Q: The target is a GatB/YqeY domain-containing protein from Planctomycetota: MNLKDRITEDLKTAMKAQDKLRTSVLRMMLADVKIADTSGKPKDQIDYTEVVRGYYKKLKKTCEEYERLHLPEKVKELDREIAIVEEYLPEQLSDDEIKKIVSEVIESNKFTAKEMGAAMKLIMSKHGSVLDGKKVQMYLREKLGS

The starting minibinder is: GAERYRRQIAEIARAALADPEDAGFILFVGLFDIALQLQTPEQARTFLRVAREAIAEMHRENPEVFPDEVFDIYRLIRETVRKVMRYRARR

Backbone model:
């Protein structure tokens, strides 16, 4: 069962159960997924996981804004929504795991600061499905001394 | 126009009545799919008006299949339409 079908079936279940929070979150994910289907791209080129990850990142960003504004009840509410979205995303590697991979690739290939693009390309080709590309880029800059 | 949306929603209502256990979900998905196809604010206003009228009629004529919760479906569709119109608009 693909991700779109899973979200659709879980939405049906949540609506029958009158689970308002899950229904609300699943509807928003389904909207983003179905809007992506109407984007003009062939459907076999649409990565539904990355669509859902985009929504997840928006929620995390909003959560950070509420923290900065000292709105803890909004943060708590949004954390419950984020937890539901996380159920639909593959686990990504932790910061420590990313640092280890970045260091290993640099050391094994003797990459220098001039080769940061090549290092990024190699890391993402081997591990991209479980890596946050922003964090990989950040740790590459740290390790190579930008 | 309005008449096209009325015909589409009538088809959805018939499908929902044929499967009362899942009627709310059938109604939601049907209206949701129409909302995603809207291109202009005029289409959005027309669709939302017709959908609200149709939902009110569904509730009145078949309240056991379409209970008060169908108005929550209308609210969700309205928010979807707003999201679609924002995607169509440029700033």
């Amino acid at each position: 069962m693909n991700l779109k079908d899973r979200i659709t079936e879980d939405l049906k279940t949540a609506m029958k159960a009158q689970d308002k929070l899950r229904t609300s979150v699943l509807r928003m994910m389904l909207a983003d997924v179905k809007i992506a289907d109407t984007s003009g791209k062939p459907k076999d080129q649409i990565d539904y996981t990355e669509v859902v990850r985009g929504y997840y990142k928006k929620l995390k960003k909003t959560c950070e804004e509420y923290e900065r504004l000292h709105l803890p009840e909004k943060v708590k509410e949004l954390d419950r929504e984020i937890a539901i979205v996380e159920e639909y995303l593959p686990e990504q590697l932790s910061d420590d795991e990313i640092k280890k991979i970045v260091s290993e690739v640099i050391e094994s290939n003797k990459f220098t600061a001039k080769e940061m693009g090549a290092a990024m390309k190699l890391i993402m080709s081997k591990h991209g499905s479980v890596l946050d590309g922003k964090k990989v880029q950040m740790y590459l800059r740290e390790k190579l001394g930008s | 126009g309005a008449e096209r949306y009325r015909r589409q929603i009538a088809e959805i209502a018939r499908a929902a009545l044929a499967d009362p256990e899942d009627a709310g979900f059938i109604l939601f998905v049907g209206l949701f799919d129409i909302a995603l196809q809207l291109q202009t604010p005029e289409q959005a206003r027309t669709f939302l008006r017709v959908a609200r009228e149709a939902i009110a009629e569904m509730h009145r004529e078949n309240p056991e299949v379409f209970p008060d919760e169908v108005f929550d479906i209308y609210r969700l569709i309205r928010e979807t339409v707003r999201k679609v119109m924002r995607y169509r608009a440029r700033r």

Where do they meet?

A: On a mostly helical stretch of the target, where nonpolar Leu11, Met15, Met28, Leu30, Ala31 and Ile35 lie among positively charged Lys12, Lys16, Arg27 and Lys34. The binder faces it with helices 2 and 4 and the loop before helix 2. All structures and effects on binding here are computed, not measured.

Q: Is the interaction with the target likely to be reinforced by the swap Y87V?

A: No, likely left as is. Tyr87, on binder helix 4, rests against target Ile35, which the shorter valine only grazes. That contact seems to contribute little. The start remains the working design, against which each new design is compared.

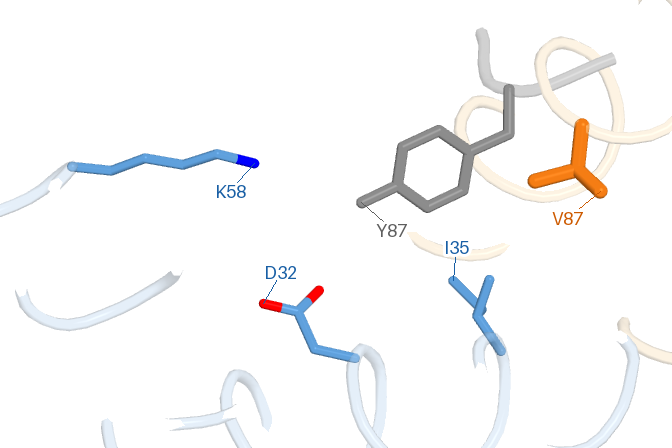
Y87V with target Asp32, Ile35 and Lys58; the old side chain is gray, the new one orange and the target's residues blue. In every panel, a dashed line is a polar contact in that particular model; the text counts only contacts that most of the models share.

Q: In which direction does E69V push binding?

A: Nowhere; predicted binding stays put. Glu69 on binder helix 4 only brushes target Gln18, and valine finds no lasting partner. Binder Ile73 picks up target Met15, to no evident benefit.

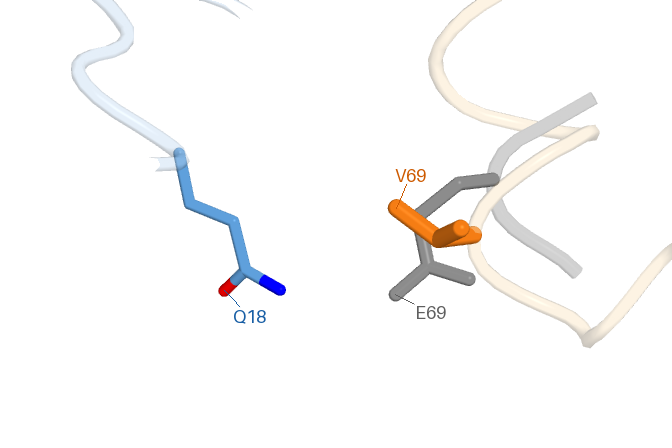
E69V with target Gln18.

Q: Any binding penalty from E21R together with F25M?

A: Yes, a large predicted penalty. In the working design, Glu21 in the loop forms a salt bridge with target Lys16, and Phe25 on helix 2 covers target Thr8, Leu11 and Lys12. With both swapped, the binder cannot be placed reliably. Charge repulsion or the missing ring could be responsible, but this design cannot separate them.

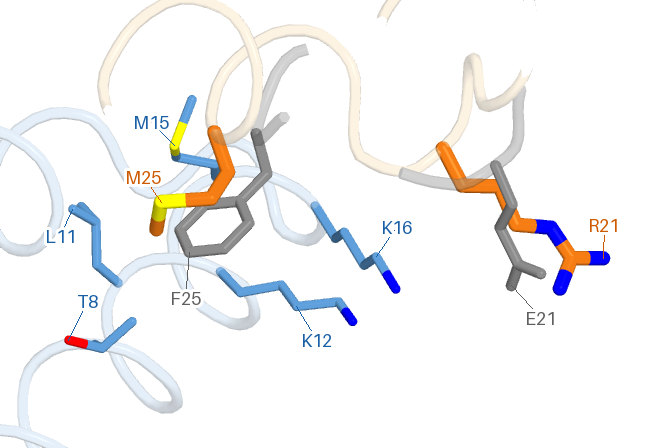
E21R and F25M with target Thr8, Leu11, Lys12, Met15 and Lys16.

Q: Is D33L likely to reinforce the interaction?

A: No, likely undermined, and severely. Asp33 on binder helix 2 pairs with target Lys34. Leucine has no charge to offer, and no dependable bound arrangement emerges, which suggests that the salt bridge helps anchor the helix.

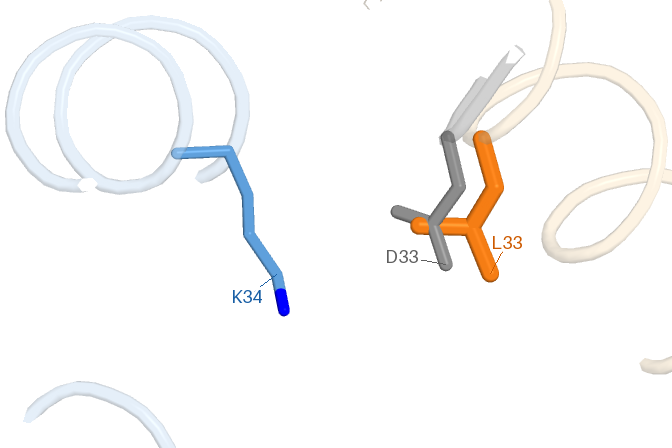
D33L with target Lys34.

Q: Which way does F25Y move binding?

A: Neither way, by prediction. Tyrosine keeps the ring and adds a hydroxyl. It stays against target Lys12 but lets go of Thr8 and Leu11, while binder Ile73 gains target Met15, perhaps in compensation.

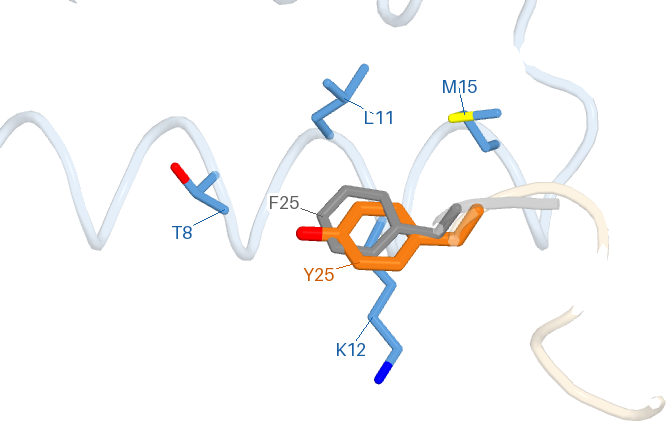
F25Y with target Thr8, Leu11, Lys12 and Met15.

Q: Does F25E carry a binding penalty?

A: Yes, a heavy one is predicted. Glutamate replaces the ring lying on target Thr8, Leu11 and Lys12, and the binder's placement becomes uncertain. Even with lysines nearby, a negative charge apparently cannot stand in for nonpolar surface here. The start is still the working design.

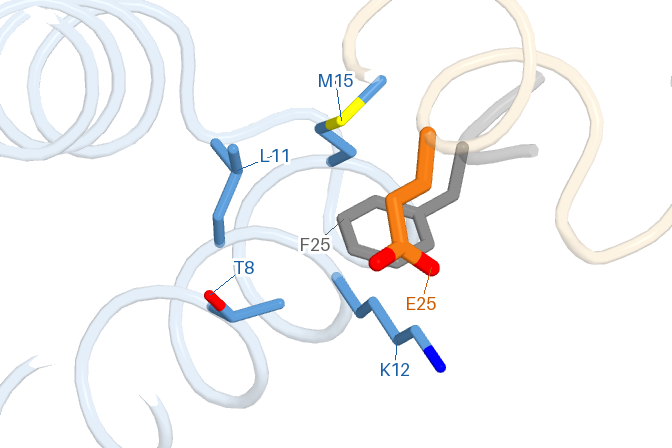
F25E with target Thr8, Leu11, Lys12 and Met15.

Q: Is the interaction likely to be reinforced by F32L?

A: Yes, likely reinforced, and greatly. Phe32 on binder helix 2 sits against target Leu30, Ala31 and Lys34, and leucine keeps the latter two. The binder shifts, bringing its Leu36 onto target Thr38 and its Leu76 onto target Met28. The rigid ring may have been too bulky to let the helices settle together. This becomes the working design.

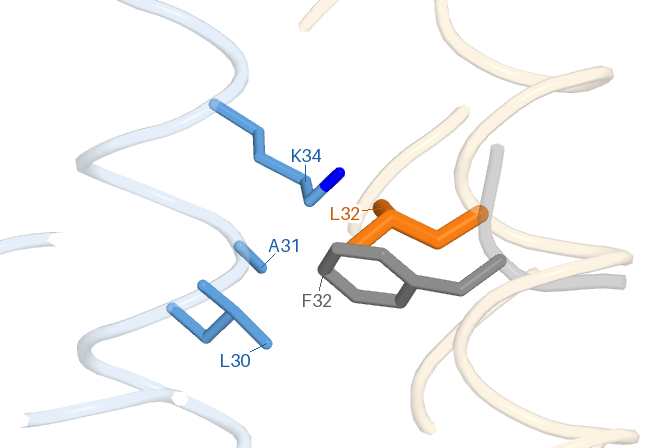
F32L with target Leu30, Ala31 and Lys34.

Q: In which direction does F28W push binding?

A: Downward, in the prediction. Phe28 on binder helix 2 touches target Leu11 and Arg27, whereas tryptophan holds only Arg27. The larger ring probably fits poorly beside that leucine. A new contact between binder Val84 and target Ile35 does not make up the loss, so Phe28 stays.

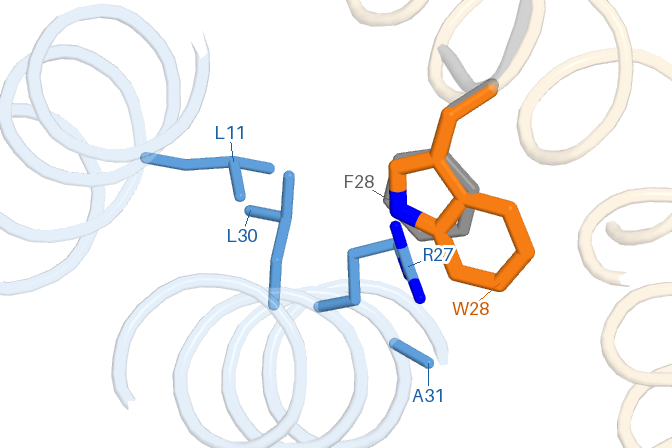
F28W with target Leu11, Arg27, Leu30 and Ala31.

Q: Any penalty from F25Y now that the binder has Leu32?

A: None predicted, and no bonus either. Both rings now cover target Thr8, Leu11, Lys12 and Met15, so the hydroxyl seems tolerated. Binder Asp22 loses its packing and salt bridge with target Lys12 at no apparent cost. The working design keeps Phe25.

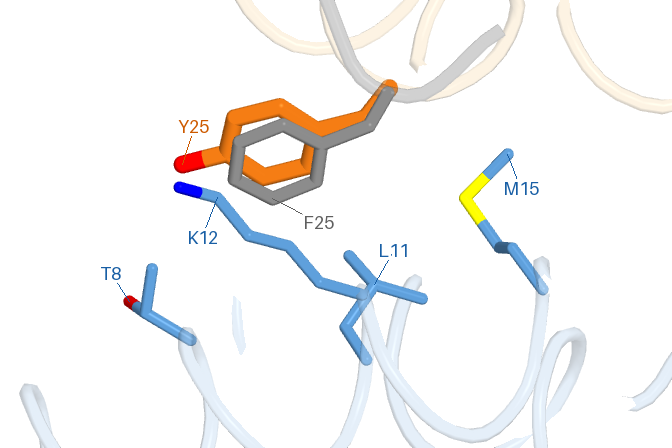
F25Y with target Thr8, Leu11, Lys12 and Met15.

Q: Is L36V likely to strengthen the interaction?

A: Yes, likely strengthened. On binder helix 2, valine meets the same target residues as leucine: Lys34, Ile35 and Thr38. The gains lie elsewhere, with binder Leu32 reaching target Leu30 and binder Val84 reaching target Ile35. A shorter side chain may let its neighbors draw closer. Val36 joins the working design.

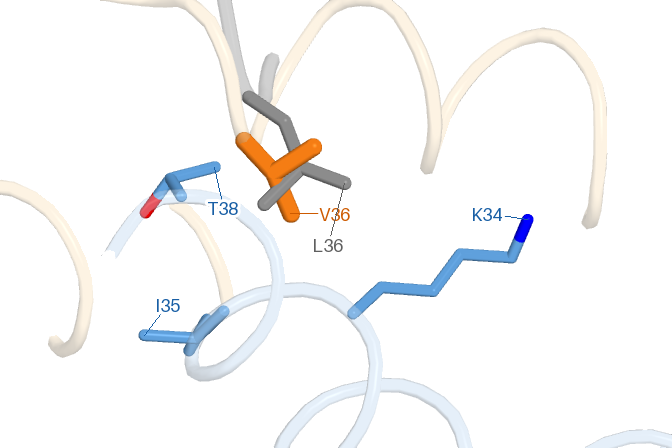
L36V with target Lys34, Ile35 and Thr38.

Q: Where does E21K push binding?

A: Nowhere; it is expected to stay level. Binder Glu21 leans on target Lys16 and pairs with its charge, while lysine makes no stable contact. That bridge looks dispensable. This hints that F25M was the costly half of the earlier pair, though both the replacement at 21 and the surrounding design differ. The swap is not kept.

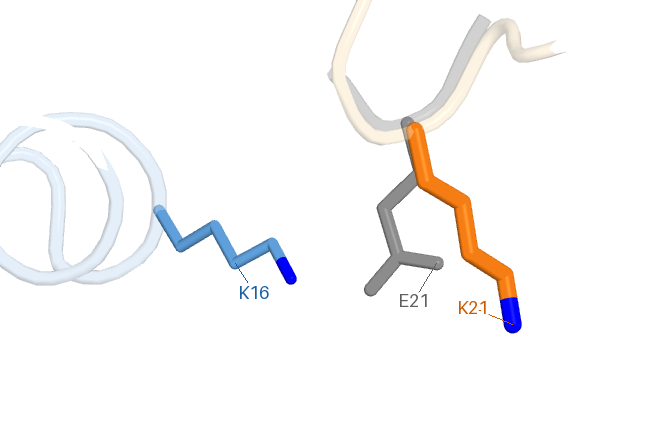
E21K with target Lys16.

Q: Any binding penalty from F25I?

A: Yes, a predicted penalty. Isoleucine retains target Leu11, Lys12 and Met15 but misses Thr8. Binder Asp22 also loses its bridge to target Lys12, while binder Ile73 gains target Arg27. Since that bridge was lost harmlessly with tyrosine, the absence of a broad, flat ring is the likelier cause. Phe25 stays.

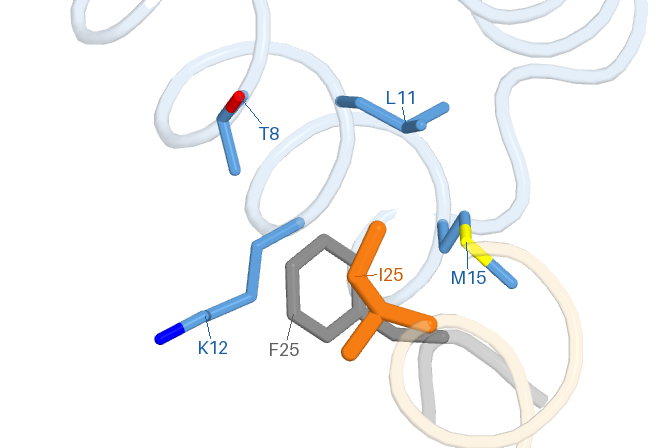
F25I with target Thr8, Leu11, Lys12 and Met15.

Q: Are D22N and L76D together likely to reinforce the interaction?

A: Yes, likely reinforced. In the binder's loop, Asn22 gives up aspartate's salt bridges to target Lys12 and Lys16, but still touches the first and hydrogen-bonds to the second. On binder helix 4, Asp76 keeps leucine's contacts with target Arg27 and Met28 and adds a salt bridge to that arginine. Binder Glu79 also gains target Met28, and binder Tyr87 gains target Ile35. The new charge pair is a plausible reason, but neither swap appears alone, so neither can take the credit. Both enter the working design.

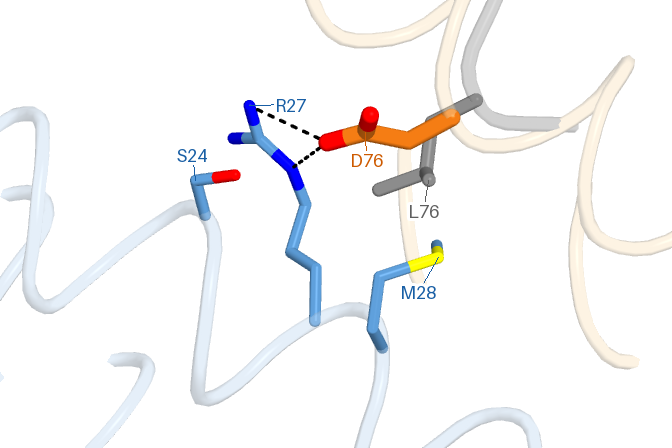
L76D with target Ser24, Arg27 and Met28.

Q: In which direction does Y87A push binding?

A: Nowhere; modelled binding stays put. Binder Tyr87 lies on target Ile35, and alanine is too short to maintain any contact. Even the whole ring appears expendable.

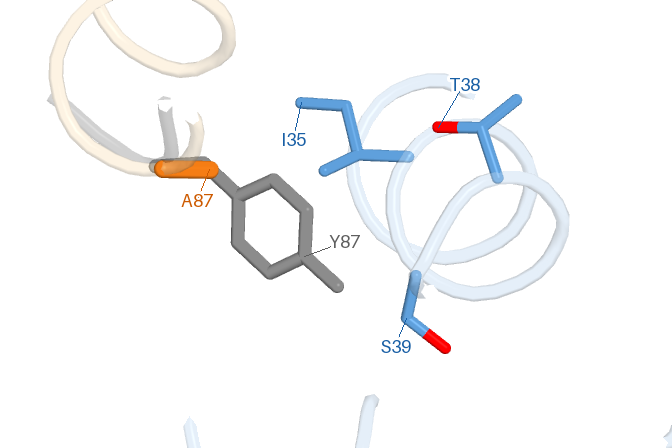
Y87A with target Ile35, Thr38 and Ser39.

Q: Does Y87I cost any binding?

A: No cost is predicted, and no bonus. Isoleucine only skims target Ile35, while binder Thr80 comes into contact with it, possibly covering for the tyrosine.

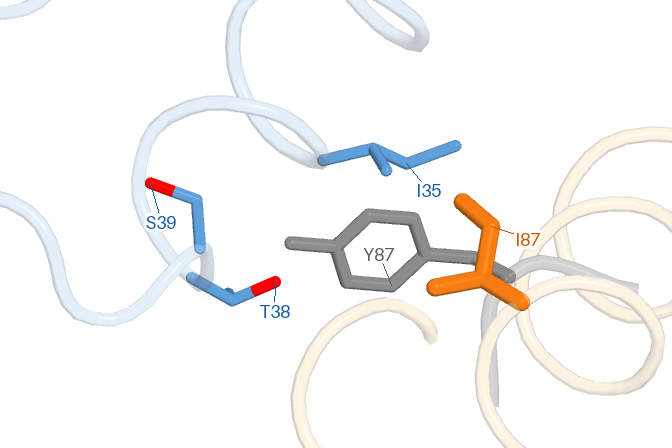
Y87I with target Ile35, Thr38 and Ser39.

Q: Is the interaction likely to be reinforced by E79V?

A: No, likely unchanged. Glutamate and valine at this position on binder helix 4 both rest on target Met28, so the contact seems not to depend on charge.

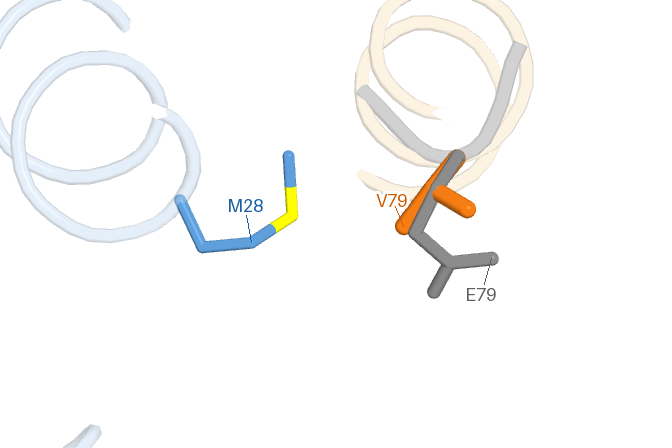
E79V with target Met28.

Q: Which way does Y87D move binding?

A: Neither way, as computed. Aspartate touches target Ile35, as tyrosine does. Tolerance of a charge here suggests an exposed position at the rim of the interface.

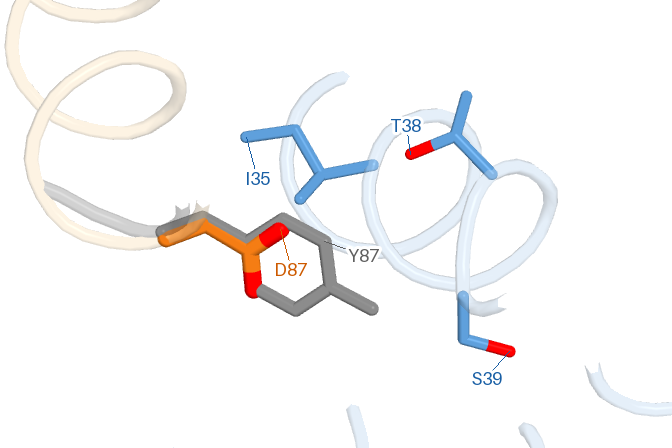
Y87D with target Ile35, Thr38 and Ser39.

Q: Any binding penalty from Y87F?

A: None expected, and no bonus either. Phenylalanine keeps target Ile35 and adds Ser39, and binder Arg88 hydrogen-bonds to target Thr38. Extra contacts do not always improve a design, and the working design is unchanged.

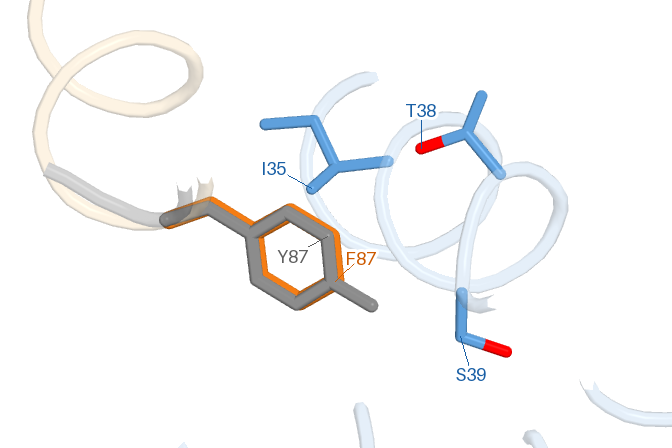
Y87F with target Ile35, Thr38 and Ser39.

Q: Is F28I combined with V29I likely to reinforce the interaction?

A: No, likely undermined. On binder helix 2, Ile28 keeps target Arg27 but trades Leu11 for Met15. Binder Val29 grazes target Leu30 and Lys34, and Ile29 is just as faint against target Thr8, Leu11 and Leu30. Binder Leu32 loses target Ala31 and Lys34, and binder Asp76 loses target Met28, although binder Lys83 gains packing against target Asp32. The adjacent isoleucines may disturb how the helix sits, but the blame cannot be divided. Neither is kept.

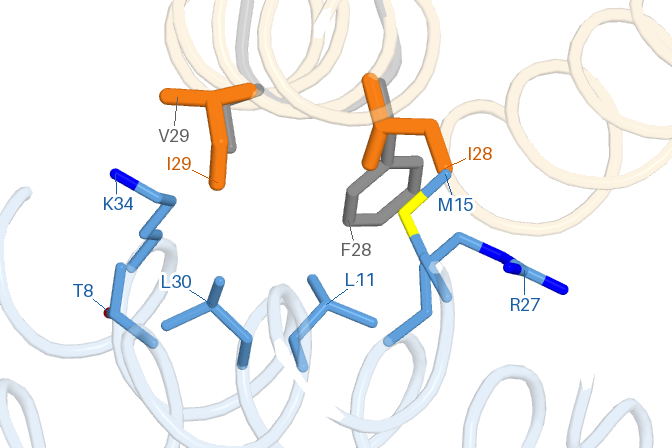
F28I and V29I with target Thr8, Leu11, Met15, Arg27, Leu30 and Lys34.

Q: Which design comes out best overall?

A: The one carrying D22N, F32L, L36V and L76D. It is predicted to bind far better than the start, with a confidently modelled interface.

Its sequence is: GAERYRRQIAEIARAALADPENAGFILFVGLLDIAVQLQTPEQARTFLRVAREAIAEMHRENPEVFPDEVFDIYRDIRETVRKVMRYRARR

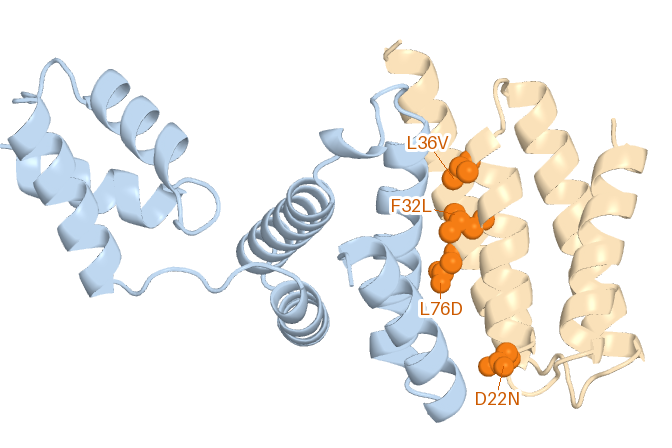
The whole final complex, with the target pale blue, the binder pale orange and the side chains that differ from the start as orange spheres.

Q: What does this target want from a binder?

A: The predictions favor a helix 2 with aromatic rings at one end of its contact face and smaller nonpolar side chains at the other. That means phenylalanine or tyrosine at binder position 25, over target Thr8, Leu11, Lys12 and Met15, and phenylalanine at 28, against target Leu11 and Arg27. Farther along, they prefer leucine to phenylalanine at 32 and valine to leucine at 36, facing the target from Leu30 to Thr38.

They also favor binder Asp33 opposite target Lys34 and, taken as a pair, binder Asn22 and Asp76 opposite target Lys16 and Arg27. Binder positions 21, 69, 79 and 87 tolerate the single swaps tried. The changes to avoid, by these predictions, are removing the ring at 25, putting leucine in place of the acid at 33, enlarging 28 to tryptophan, and placing isoleucines at both 28 and 29.